# Side-chain choices in a minibinder for a putative xylose operon repressor

The target is a putative transcriptional repressor of the D-xylose utilization operon. Its binding site consists largely of loops, bordered by helices and strand residues.

Target sequence: MSAESKSQQAYRFVRERIDDGRYVPGYRLVLGQIARELDVSVVPVREAIRLLEAEGLVTYERNVGAQVALVKETEYLHTMQTLALVEGYATALASGSITPDQLRRAREVNERMRRTLDDFDPHRFTELNLEFHSILFESCPNPHVLDLVRRGWNRMKVLRDSSFSFVPGRARESVAEHARIIELIEQGADELEIELAARRHRTATLDAVLAYQSEHKTPATDAASAPTTTEPAPEPGDAAAASASNLEATA

Starting binder sequence: GEMTGWERYHAYLRQQIARMRQNAADIEQELRELRAAGRPRDEARIPALERKLRAVEFMIYIAQRALKQ

Co-folded model of the target and the binder:
Amino acid sequence: MSAESKSQQAYRFVRERIDDGRYVPGYRLVLGQIARELDVSVVPVREAIRLLEAEGLVTYERNVGAQVALVKETEYLHTMQTLALVEGYATALASGSITPDQLRRAREVNERMRRTLDDFDPHRFTELNLEFHSILFESCPNPHVLDLVRRGWNRMKVLRDSSFSFVPGRARESVAEHARIIELIEQGADELEIELAARRHRTATLDAVLAYQSEHKTPATDAASAPTTTEPAPEPGDAAAASASNLEATA
Amino acid sequence: GEMTGWERYHAYLRQQIARMRQNAADIEQELRELRAAGRPRDEARIPALERKLRAVEFMIYIAQRALKQ
Repeated sequence: MSAESKSQQAYRFVRERIDDGRYVPGYRLVLGQIARELDVSVVPVREAIRLLEAEGLVTYERNVGAQVALVKETEYLHTMQTLALVEGYATALASGSITPDQLRRAREVNERMRRTLDDFDPHRFTELNLEFHSILFESCPNPHVLDLVRRGWNRMKVLRDSSFSFVPGRARESVAEHARIIELIEQGADELEIELAARRHRTATLDAVLAYQSEHKTPATDAASAPTTTEPAPEPGDAAAASASNLEATA
Repeated sequence: GEMTGWERYHAYLRQQIARMRQNAADIEQELRELRAAGRPRDEARIPALERKLRAVEFMIYIAQRALKQ
């Protein structure tokens, strides 16, 4: 195995601490401190941080500096609302063409999800959830809807790469809701009924956010989220962010 | 005996919550220091840190809800 470059060492150093939770969301990344800890100049550290930023794991905030990416309440809410709409519609469109074999496969995946609840593995649960929905979408005839679903999933993946805390508190309920969606499709339910069941399935986790908002009375929305775009670093290639928990694993 | 998957997950969440609480406390201390100093160069930092604190508090809340599984 060849030796790592200084930039790769810096990337691995930070990534490992994000992955194992030592660098929690919002943790300030002081590049000079990292450079001193690794006994390298700031240049390779900056290169590593730019790669992490391109992957969405780090953000630069004007007047705050570099930090491990945070999940803002409004971003979480708006992302989930959009996903609920597009996933619901994708499921409804697929329901007219989905085969008994596809439903059997989806049911088998959902049973594997249920079994993870006996000895919980949040990464495995998240992988199985994506597989479940992917099977349901196989017959969706609208590739534009599927593209919107995949973009939403990618956004959620970015939000979850830094924390298992976004494995939903509704894992058991989600398994039951998956079974209900399959049942509706098997019974030949109206497409709108299937759409609404799939949409409610995704939005059920928003109840916690709405309760939080009611309890904490956020004084202003983050409506002034126009990006202060700085020139992004080029994207070098460690995209092994594949396994982070889905912010909405149970959806 | 060996920890179950739920016990490992809950232990991870508790550790995350503790670290995020420390981060929030550090932000609160920085805010107190900036407000006391009153330097004009720091004026834009205060609302940015306040937004960060709210985001950290939201993430603590989500992690606490996940513990109830």

The binder has 69 residues and two helices. Helix 1 lies against the target loops around V24, F120 and F164, while helix 2 runs past target N63, L70 and Y212. All structures and binding effects described here come from computed models of the complex, not from measurements. Each trial mutates the best design so far and is compared with it.

## Trial 1: M59N

M59N, in binder helix 2, is predicted to be highly beneficial. Methionine rests against target P25, L70, V71 and F166. Asparagine keeps only the L70 and V71 contacts but adds a hydrogen bond to the V71 backbone. Satisfying that backbone appears to be worth more than broader nonpolar contact. N59 is carried forward.

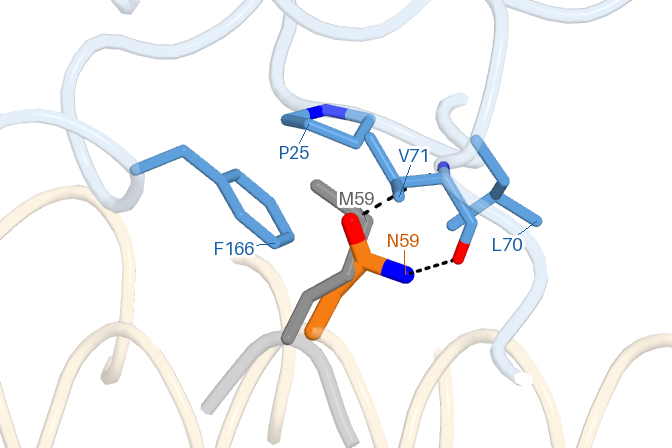
M59N beside target P25, L70, V71 and F166, with the old side chain gray, the new one orange and target residues blue. Only one of the repeated predictions is pictured each time, with dashes for its possible hydrogen bonds; the text follows the consensus of the predictions, so the two can differ.

## Trial 2: N59M and R65L

With N59M and R65L, both in helix 2, the design ranks lower. Restoring methionine removes the hydrogen bond to target V71, the likely cause given trial 1. Leucine settles against target A208, which arginine only grazed, but any benefit falls short of covering the loss. Neither mutation is kept.

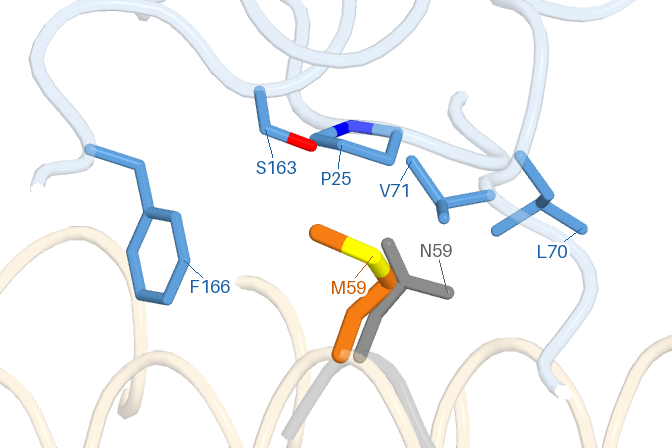
N59M among target P25, L70, V71 and F166.

## Trial 3: Y12F and Q16N

The helix 1 pair Y12F and Q16N is predicted to be harmful. Lacking tyrosine's hydroxyl, binder F12 cannot hydrogen-bond to the target F164 backbone and lies against D20 and G21. The shortened side chain at position 16 still touches target V24 but loses its hydrogen bond to S163. Either loss could matter, and both mutations are discarded.

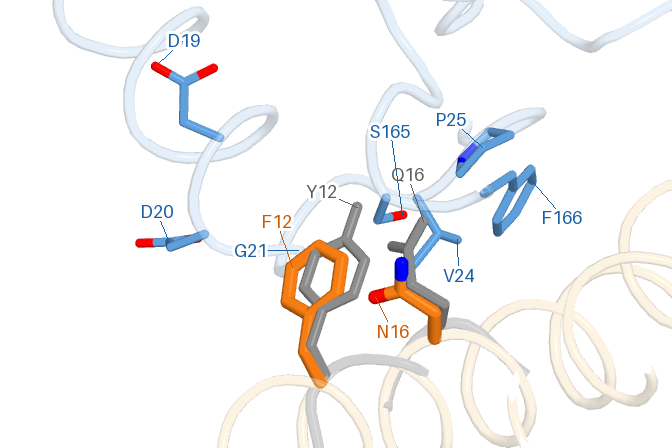
Y12F and Q16N near target D20, G21 and V24.

## Trial 4: M20Q and N59M

Combining M20Q in helix 1 with N59M is predicted to be strongly deleterious. Glutamine exchanges methionine's nonpolar contact with target P25 for a hydrogen bond to its backbone, while position 59 again loses its bond to target V71. The reversion alone could explain the drop, so the effect of M20Q remains unclear. The pair is set aside.

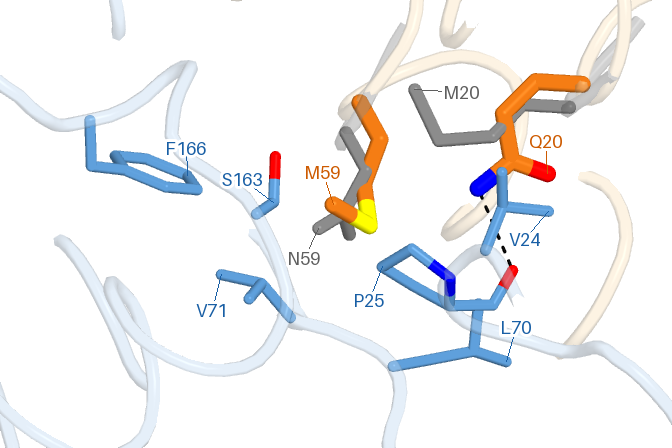
M20Q and N59M with target V24, P25, L70 and V71.

## Trial 5: Y12F and I62M

Y12F together with I62M in helix 2 is predicted to be neutral. Phenylalanine loses the backbone hydrogen bond but here stays against target F164. Methionine retains target F166 and A208, trading S165 for V209. This suggests that the tyrosine hydroxyl is dispensable and casts suspicion on Q16N in trial 3. The best design so far is unchanged.

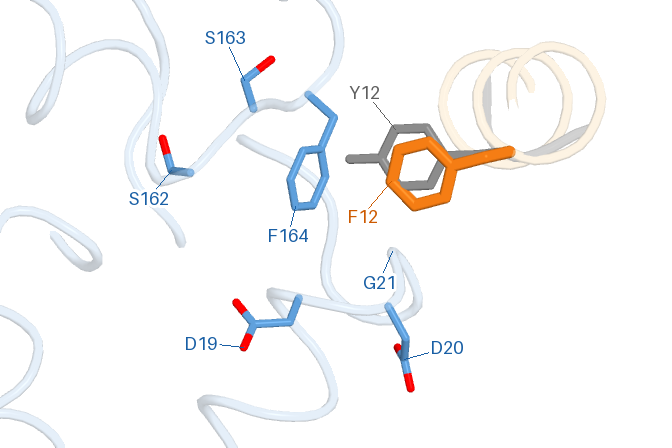
Y12F beside target D20, G21 and F164.

## Trial 6: Q69D

At the binder's C-terminus, Q69D is predicted to be harmless, leaving the rank about the same. Aspartate still touches target G169 but cannot donate glutamine's hydrogen bond to the P168 backbone. A bond at a chain end, where motion and water compete with it, may contribute little. Q69 stays.

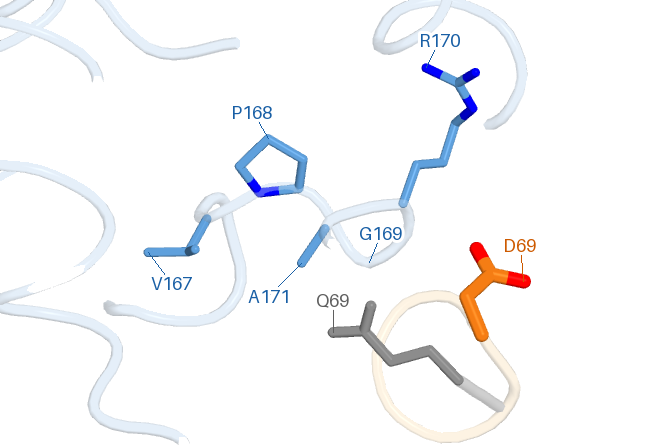
Q69D near target P168, G169 and R170.

## Trial 7: Y12V and R45Q

A variant with Y12V in helix 1 and R45Q in helix 2 ranks lower. Tyrosine reaches target D20 and F164, whereas valine makes no lasting contact with the target. Glutamine preserves the contact with target N63 and removes a positive charge near R28. The missing ring is therefore the likelier cause, though it is not tested alone. Both mutations are dropped.

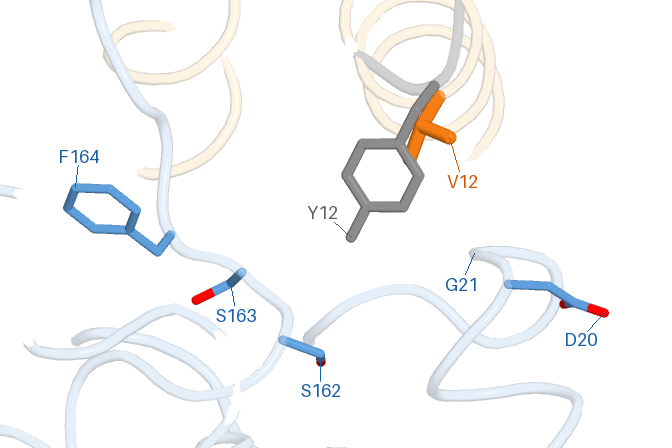
Y12V with target D20, G21 and F164.

## Trial 8: Q16Y

Q16Y, in helix 1, is predicted to be damaging. Tyrosine keeps glutamine's contact with target V24 and its hydrogen bond to S163, and also reaches P25, so the local contacts do not explain the result. Elsewhere, binder F58 and N59 lose packing against target V71, hinting that the bulky ring shifts how the binder sits. Q16 is retained.

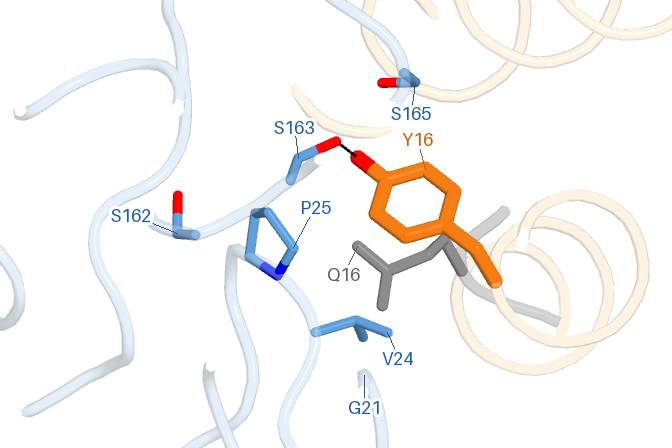
Q16Y among target V24, P25 and S163.

## Trial 9: Y12D and L13N

The neighboring helix 1 mutations Y12D and L13N are predicted to be deleterious together. Aspartate still touches target F164 but loses the backbone hydrogen bond and the D20 contact. Asparagine, like leucine before it, only brushes the target. Replacing a ring with a negative charge near target D20 is a plausible cost, as is the lower helix propensity of both new residues. Neither is kept.

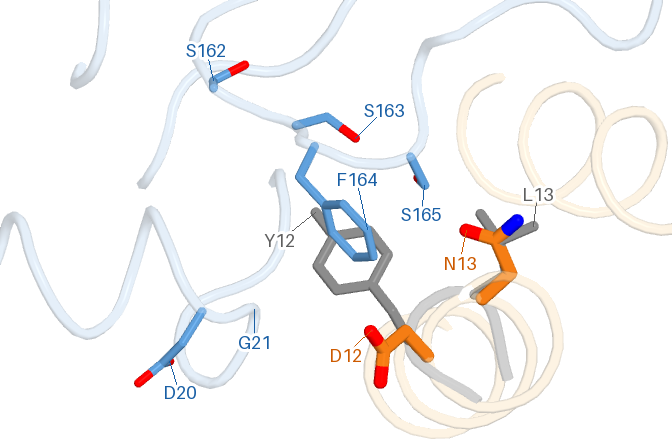
Y12D and L13N near target D20, F164 and S165.

## Trial 10: Y12F and R45V

Pairing Y12F with R45V is predicted to be tolerated, with no clear gain. The ring contacts target D20, G21 and F164, again suggesting that packing matters more here than the hydroxyl. Valine removes the charge near target R28 but scarcely reaches N63, and these effects may cancel. The best design so far stands.

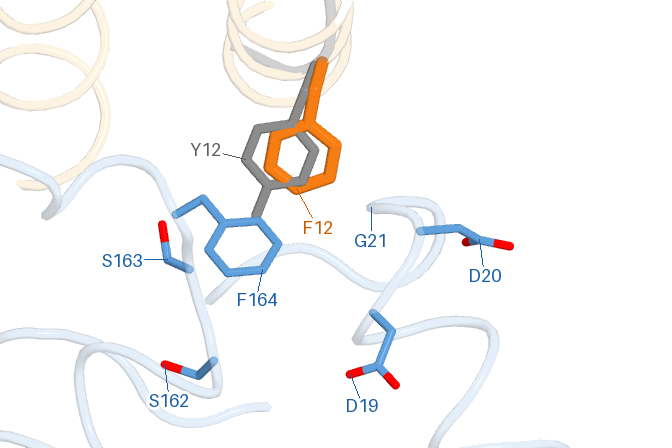
Y12F alongside target D20, G21 and F164.

## Trial 11: R19G and R65E

R19G in helix 1 and R65E in helix 2 are jointly predicted to be advantageous. Glycine gives up target R22 and most of the V24 contact, while nearby binder Q15 gains contact with target G21 and binder N23 hydrogen-bonds to the P25 backbone. Glutamate sits more firmly against target A208 than arginine did. Helix 1 may settle closer without its arginine, but the credit cannot be divided. Both mutations are carried forward.

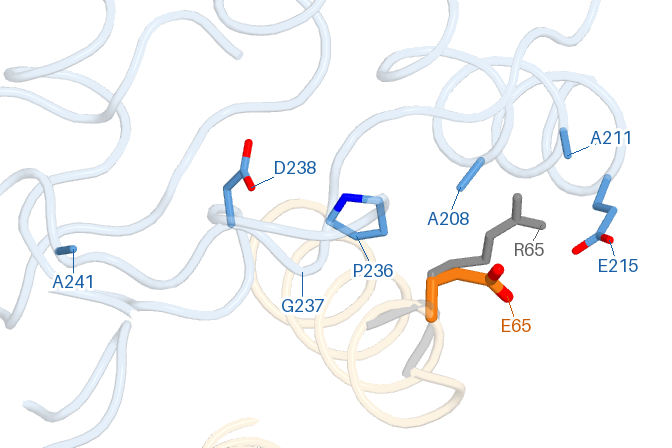
R65E beside target A208, A211 and E215.

## Trial 12: Q16F and R45E

With Q16F and R45E, the design ranks far lower. Phenylalanine touches target P25 but cannot form glutamine's hydrogen bond to S163. Glutamate might be expected to attract target R28, yet it finds no stable partner, and arginine's packing and backbone hydrogen bond at target N63 disappear. Binder K52 also loses its hold on target G26. Losses on both helices probably add up, and the pair is discarded.

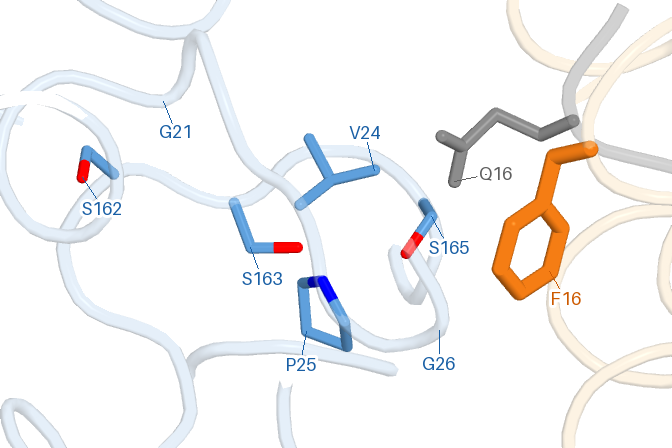
Q16F near target V24, P25 and S163.

## Trial 13: A48V and I62S

In helix 2, the combination of A48V and I62S is predicted to be very harmful. Position 48 only skims the target with either side chain. Serine still touches target F166 and hydrogen-bonds to the S165 backbone, but offers much less nonpolar surface than isoleucine. Since the methionine variant was tolerated, position 62 probably needs hydrophobic bulk, although valine's poor helix propensity may also contribute. Neither mutation is retained.

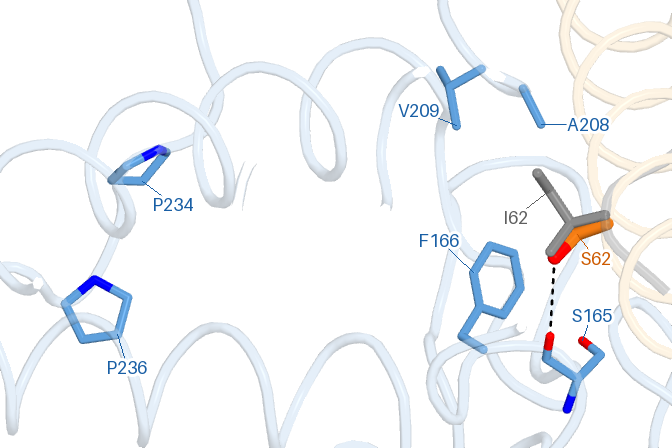
I62S with target S165, F166 and A208.

## Trial 14: Y12W and N23V

Introducing Y12W and N23V into helix 1 is predicted to be helpful. Tryptophan stays against target F164 and hydrogen-bonds to the backbone of D19 instead of F164. Valine gives up asparagine's bond to target P25 and rests against G26. The larger ring may bridge these target segments better, but either mutation could supply the gain. Both are carried forward.

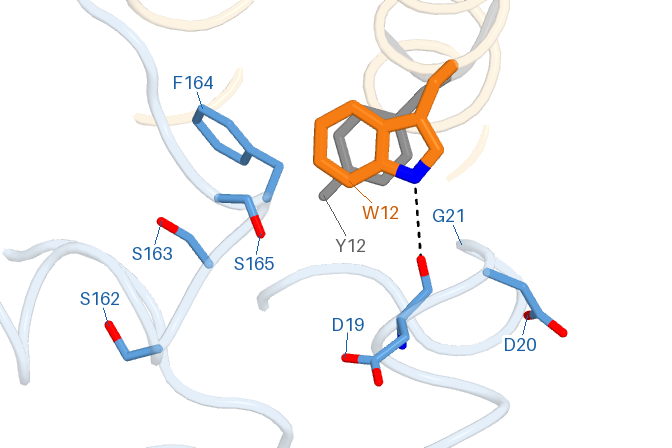
Y12W among target D19, D20 and F164.

## Trial 15: A55V and N59F

The helix 2 pair A55V and N59F is predicted to be severely damaging. Valine keeps the contact with target L70 and adds K72. Phenylalanine loses the hydrogen bond to the target V71 backbone and, despite its size, makes only glancing contacts. As with methionine, the missing bond is the likely problem, though crowding by valine cannot be excluded. Both mutations are dropped.

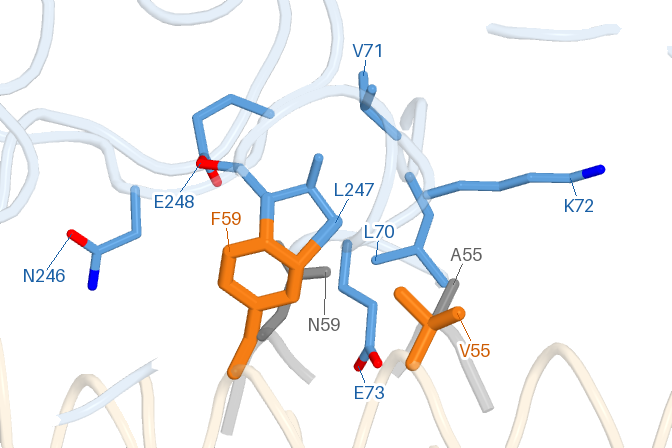
A55V and N59F near target L70, V71, K72 and E73.

## The final design

The best design overall comes from trial 14. It carries Y12W, R19G, N23V, M59N and R65E, ranks far higher than the start, and has a confidently predicted interface.

Final binder sequence: GEMTGWERYHAWLRQQIAGMRQVAADIEQELRELRAAGRPRDEARIPALERKLRAVEFNIYIAQEALKQ

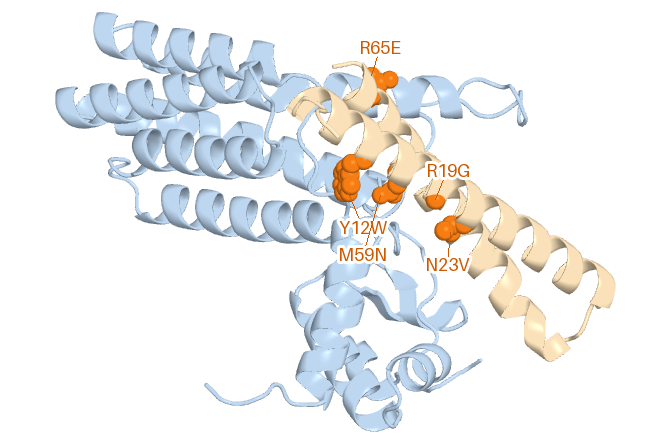
The final complex, with the target pale blue, the binder pale orange and side chains that differ from the start as orange spheres.

## What this target wants from a binder

The predictions most clearly favor asparagine at binder position 59, where a small amide can hydrogen-bond to the target V71 backbone. They also favor glutamine at position 16. Paired mutations suggest an aromatic ring at position 12, against target F164, and a sizable hydrophobic side chain at 62, against target F166. Binder G19 with E65, and W12 with V23, are supported only as pairs.

Other parts of the modelled interface go untested. Binder G5, W6 and Y9 hold the target loop around F120, binder K52 hydrogen-bonds to target G26 and Q67, and binder F58 and Y61 lie against target Y212.

The predictions disfavor large nonpolar residues at binder position 59 and aromatic rings at 16, and probably also small or acidic residues at 12 and serine at 62. Extra contact alone does not ensure stronger predicted binding. On this loop-rich surface, the favored designs place polar groups of suitable length at the exposed backbone while keeping the target's aromatic side chains covered.